A minibinder against an archaeal alanyl-tRNA synthetase domain protein

The surface this binder covered was a patchwork of strands and loops, with exposed hydrophobic side chains lying beside charged ones. It belonged to an alanyl-tRNA synthetase domain protein from Archaea, and the binder was a helical miniprotein of 73 residues. Nothing was measured at the bench; all structures and effects on binding were computed.

Target sequence: MDVAYPDEMSARAHTALHVVKGAAVRVLGEGARWTAGTFVEGGHGRLTLKFERKPTPDEISRIEEEANRCVERDLRIEVLELERGEAESTFGDLMYDLFPVPADVMILRVVLIRDVDGSIWNVNACNKSHVESTGRVGRITLGDARFRPSRSTLEIPFDVSTTP

Starting binder sequence: GYARDREEHQIFLILLDLLREYVEHRGAPEEARETYRYLDGLDERGEITRAVRREYYAKLLRLMKGDLDLLYH

In silico complex, binder last:
Amino acid sequence: MDVAYPDEMSARAHTALHVVKGAAVRVLGEGARWTAGTFVEGGHGRLTLKFERKPTPDEISRIEEEANRCVERDLRIEVLELERGEAESTFGDLMYDLFPVPADVMILRVVLIRDVDGSIWNVNACNKSHVESTGRVGRITLGDARFRPSRSTLEIPFDVSTTP
Amino acid sequence: GYARDREEHQIFLILLDLLREYVEHRGAPEEARETYRYLDGLDERGEITRAVRREYYAKLLRLMKGDLDLLYH
């Protein structure tokens, strides 16, 4: 039995957060750009976004379709280590979640996914393990989204397939 | 104004949700557990006022940094 084997399923699910985030912004628009929370356990994840309403069932279906098209495109996942000032000059607030990275972190690890046309699918400061390309995530299935009016947040649960 | 205050309240509740995850799932230290119980009680009674948010915002971020010191959250 291998003692310190990396958890591939977790890396796939953490990568799927970035894929689903990019898909959600494409379908819902820039109003969905602020990540309010993330959760991963095994191949299950939940992306929480600041958002003002519950998406329609059609919008949820389109997010899943866009996420899986990202997987089918097998986009490279770049991990950059940048001085904070350089990262902020390059990406601005696009790489940040709703709550700030602590101010005393001076070197940011930034995960970047570019679409086939060179535009950014997703960019986020992130220190988790990721797979090398979006195709390695495997198929993504979205669960029932939940909108919490008191927080104005949208929770999007998902699962990655048992095999990529 | 009113819209800004509502948004700040919503953001504070999101941060309180993150603290709850910490307390319930990650073996949080006693200070975090005590702070969560206090604020959760206030929230249940509708007593998360602007003054409470101003008093606790920085403390919540500090508590989250201790065991959840990630490059982003």

At the start, the binder's first helix lay across target F99 and R151, while its third helix and tail reached target P102, D104 and the area around A125. Each step made one substitution in the baseline, the best design up to that point.

Step 1 introduced Y72I into the binder's tail loop, and predicted binding weakened sharply. The tyrosine had rested against target V101, A125 and C126, whereas the isoleucine variant could not be placed reliably on the target. A short, branched side chain was probably a poor replacement for a broad ring.

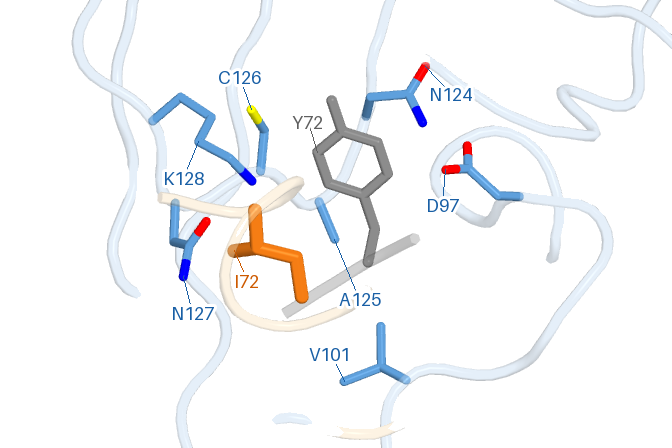
Y72I laid onto the earlier design's pose, with the old side chain in gray, the new one in orange and target residues, including V101, A125 and C126, in blue. Here and below, any dashes link polar atoms that lie close in one sampled model; the text follows the consensus of the predictions, so the two can differ.

With Y72K in step 2, modelled binding fell far below the baseline. Lysine had the length to reach the same target residues, but it offered a flexible, charged chain where a flat ring had been, and no dependable bound arrangement emerged. The tyrosine stayed.

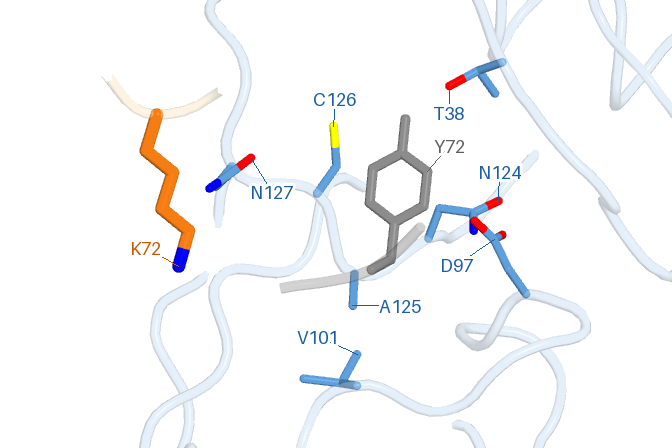
Y72K laid onto the earlier design's pose, near target V101, A125 and C126.

Binding with H73Q, in step 3, was predicted to worsen greatly. The binder's terminal histidine had only grazed target T38 and D97, yet glutamine left the position of the whole binder uncertain. Such light contacts did not explain so large a loss.

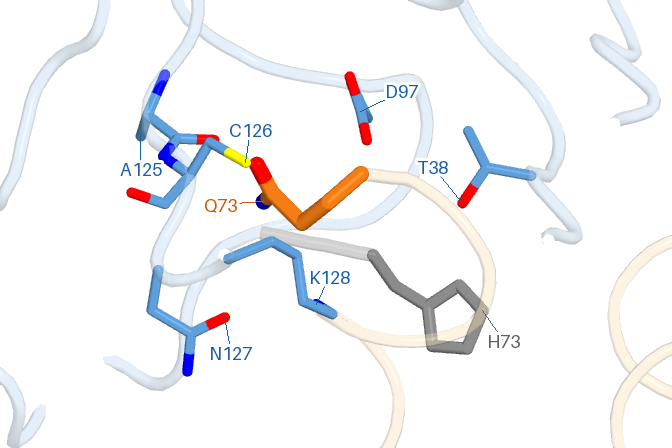
H73Q laid onto the earlier design's pose, near target T38, D97 and A125.

In step 4, the D17E form of the binder was expected to grip the target far less tightly. From the first helix, the aspartate had formed salt bridges with target R148 and R151. Glutamate kept the charge but gave no trustworthy complex, which suggested that its extra carbon spoiled the spacing to those arginines. The starting design remained the baseline.

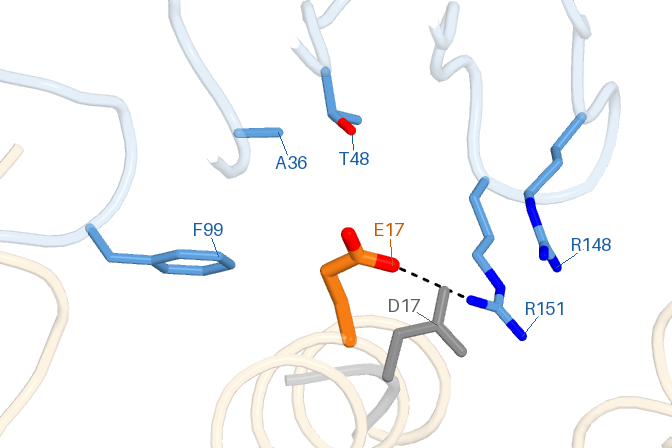
D17E beside target R148 and R151.

When step 5 brought L18K into the first helix, predicted binding improved. Leucine had leaned on target F99; lysine kept that contact and added a hydrogen bond to the backbone of target A36. Its carbon chain could plausibly do the hydrophobic work while its amine reached a polar partner. Binder Y57 also came against target F99, and this variant became the baseline.

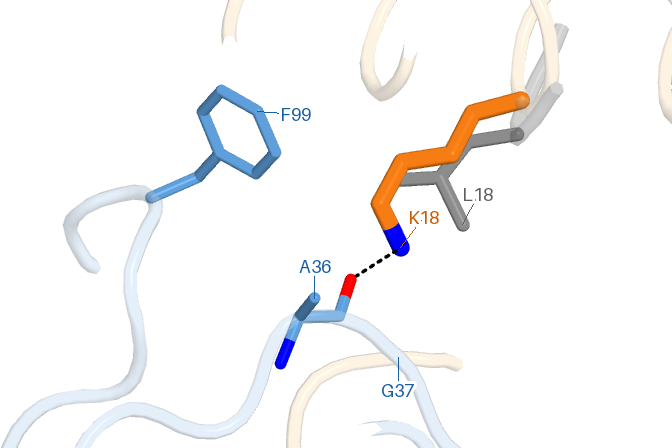
L18K with target A36, G37 and F99.

With L61Q in step 6, computed binding held about steady. In the third helix, leucine and glutamine alike only brushed target F99, so the change in polarity probably had little to disturb. The baseline kept its leucine.

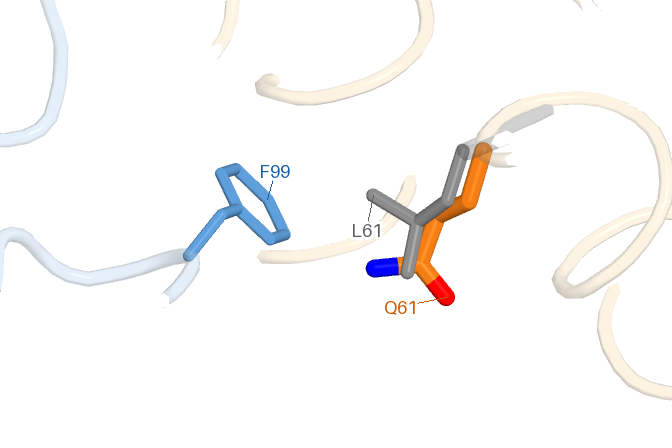
L61Q next to target F99.

Predicted binding with E7Q, in step 7, stayed much the same. The glutamate, early in the first helix, had made glancing contact with target K50, and glutamine made no lasting contact at all. Any attraction between the opposite charges seemed to count for little, and the substitution was not kept.

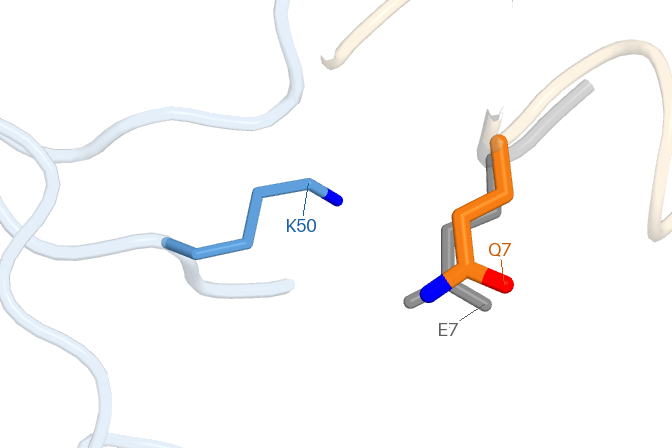
E7Q near target K50.

The R62E form in step 8 gripped the target more tightly in the prediction. Neither side chain at this third-helix position was in sustained contact with the target, but binder H73 gained a hydrogen bond from its backbone to that of target A125. The charge reversal may have acted indirectly, through overall charge or the set of the tail, though the contacts did not show how. It joined L18K in the baseline.

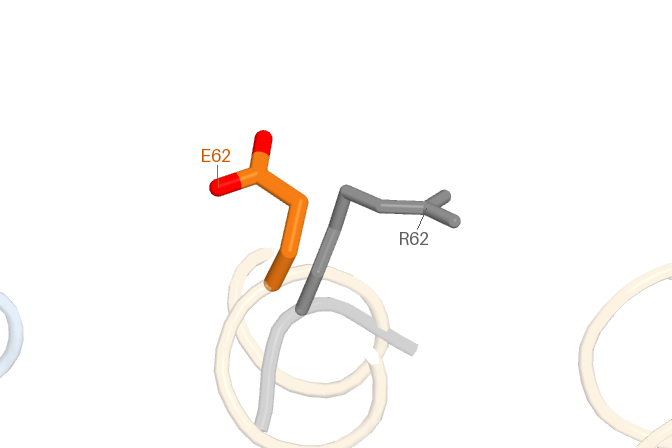
R62E, with no target residue close enough to be drawn.

Once step 9 put Y72R into the tail, modelled binding weakened severely. The tyrosine by then lay against target N127 as well as V101, A125 and C126, and with arginine the binder had no convincing position on the target. Arginine's flat, charged tip apparently could not stand in for a neutral aromatic ring.

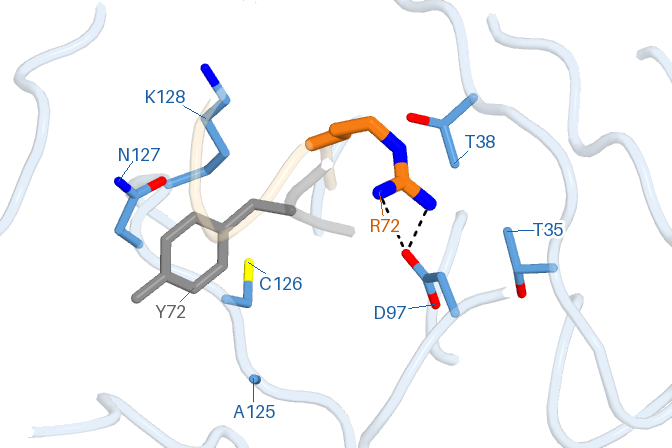
Y72R near target A125, C126 and N127.

With K65L in step 10, predicted binding weakened. This third-helix lysine had lain along target P102 and D104, forming a salt bridge with the latter. Leucine retained only the contact with the proline. Binder Y72 picked up a hydrogen bond to the backbone of target R109, but that seemingly did not make up for the lost charge pair, and the lysine stayed.

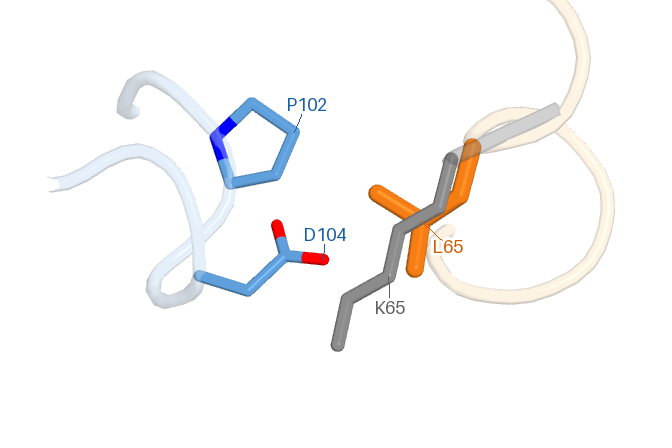
K65L beside target P102 and D104.

Binding with I14D, in step 11, was computed to be far worse. In the middle of the first helix, the isoleucine had nestled among target A36, K50, L98, F99, R151 and T153. The aspartate variant had no reliable fit. Even with positive residues nearby, trading close hydrophobic packing for a carboxylate partly cut off from water was likely costly.

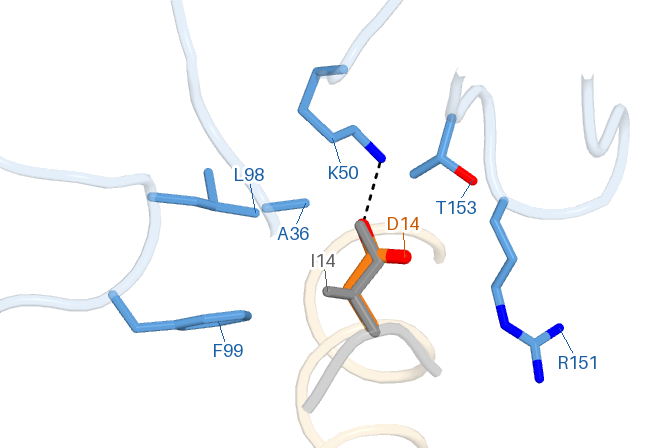
I14D among target A36, K50, L98, F99, R151 and T153.

In step 12, the L71F form was predicted to hold the target more tightly. Leucine in the tail loop had met only target P102, while phenylalanine spread across F99, V101 and P102. The broader ring appeared to suit this hydrophobic stretch well enough to outweigh the contacts lost between binder D69 and target K128 and between binder H73 and target D97. L71F was carried forward.

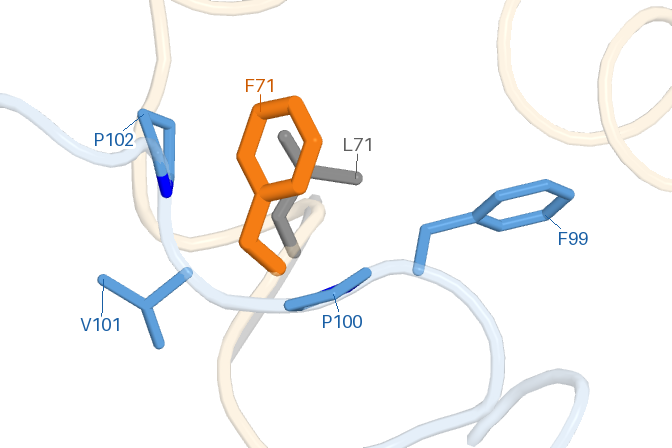
L71F against target F99, P100, V101 and P102.

When step 13 introduced F71T at that same position, expected binding weakened. Threonine touched target F99 and P100 but gave up V101 and P102, presumably because it was too small to span the loop. Elsewhere, binder L61 met target P100 and binder H73 gained a backbone hydrogen bond to target D97. Against that, binder I14 lost target L98, binder K65 lost its salt bridge, and binder D69 lost a hydrogen bond to target N127. Phenylalanine remained in the baseline.

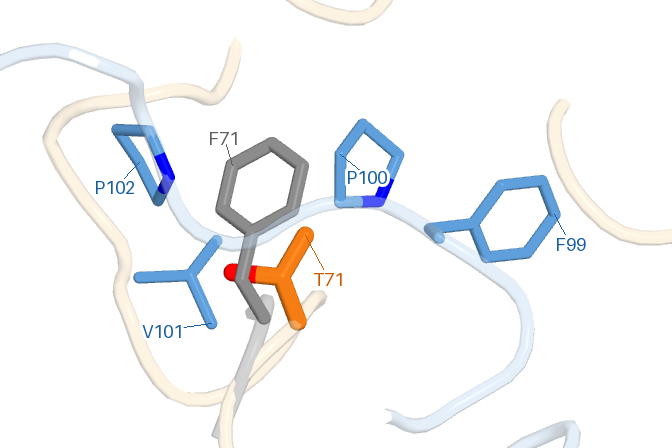
F71T beside target residues F99 through P102.

With I11L in step 14, modelled binding was essentially unchanged. Isoleucine in the first helix had contacted target F99, and leucine reached L98 too. Binder H73 gained a hydrogen bond to target T35, while binder L61 drew away from target F99. It looked like an even trade between similar side chains, and the baseline stood.

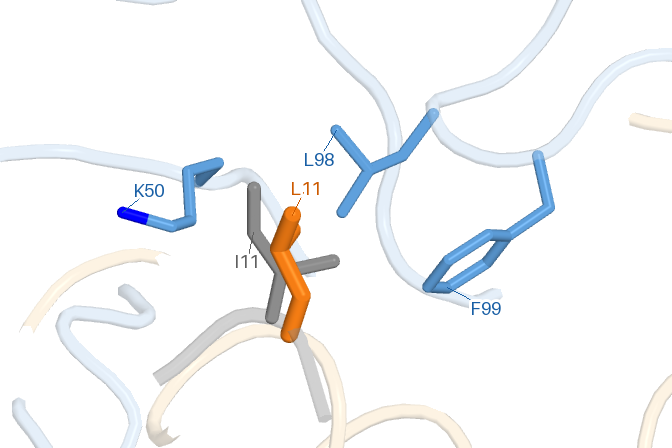
I11L with target K50, L98 and F99.

Binding with Q10W, in step 15, worsened in the prediction. Both side chains at this first-helix position rested on target R151 and S152, but only glutamine made a hydrogen bond to target K50. Tryptophan had no carbonyl oxygen to offer the lysine and its bulk found no new partners, which probably accounted for the decline.

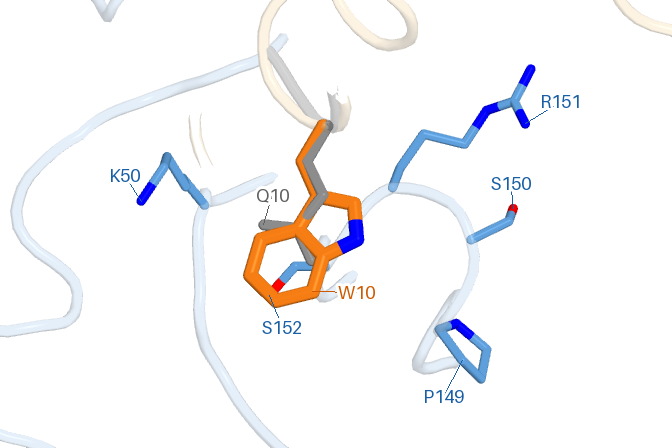
Q10W near target K50, R151 and S152.

The F71V form in step 16 had a far looser predicted grip on the target. Valine kept target P102 but lost F99 and V101, and new backbone hydrogen bonds from binder H73 to target D97 and K128 did not compensate. Reduced coverage of the target loop was the likely cause, although the contacts did not clearly explain why valine fared worse than the similarly sized threonine.

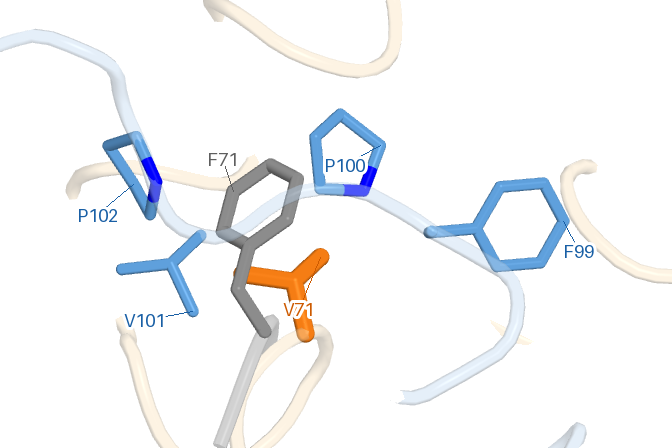
F71V beside target F99, P100, V101 and P102.

The best design overall was the baseline set in step 12. It carried L18K, R62E and L71F, and its predicted binding was far better than that of the start.

Final binder sequence: GYARDREEHQIFLILLDKLREYVEHRGAPEEARETYRYLDGLDERGEITRAVRREYYAKLLELMKGDLDLFYH

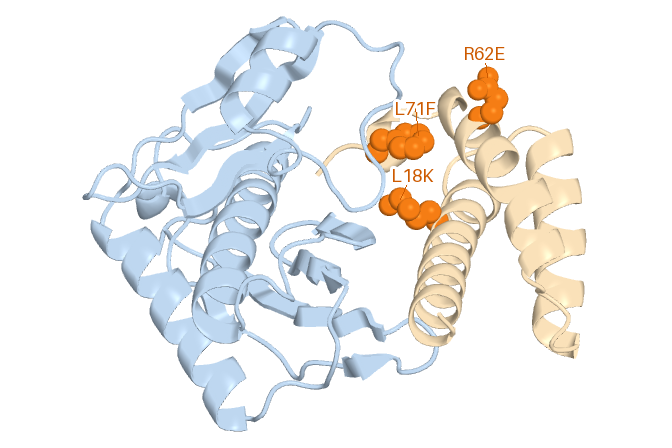
The whole final complex, with the target in pale blue, the binder in pale orange and the side chains that differ from the start as orange spheres.

Taken together, the predictions favored a binder that surrounded target F99 with hydrophobic surface and met the nearby charges with suitable partners. On the first helix, that meant a nonpolar I14, the short acid D17 facing target R148 and R151, and a hydrogen bond acceptor, Q10, facing target K50. Lysine was preferred to leucine at binder position 18, although the final complex retained only its contact with target F99 and not the hydrogen bond. On the third helix, the predictions favored a positive K65 opposite target D104, and glutamate over arginine at position 62, away from direct contact.

In the binder's tail, they favored rings: F71 over the target loop from F99 to P102, Y72 against target V101 and A125 to N127, and H73, which ended up hydrogen bonded to target T38, D97 and A125. Binder positions 7, 11 and 61 each tolerated the one alternative tried. The changes to avoid were a negative charge at 14, a longer acid at 17, the loss of the polar partner at 10 or 65, and swapping any of the tail's rings for a nonaromatic side chain.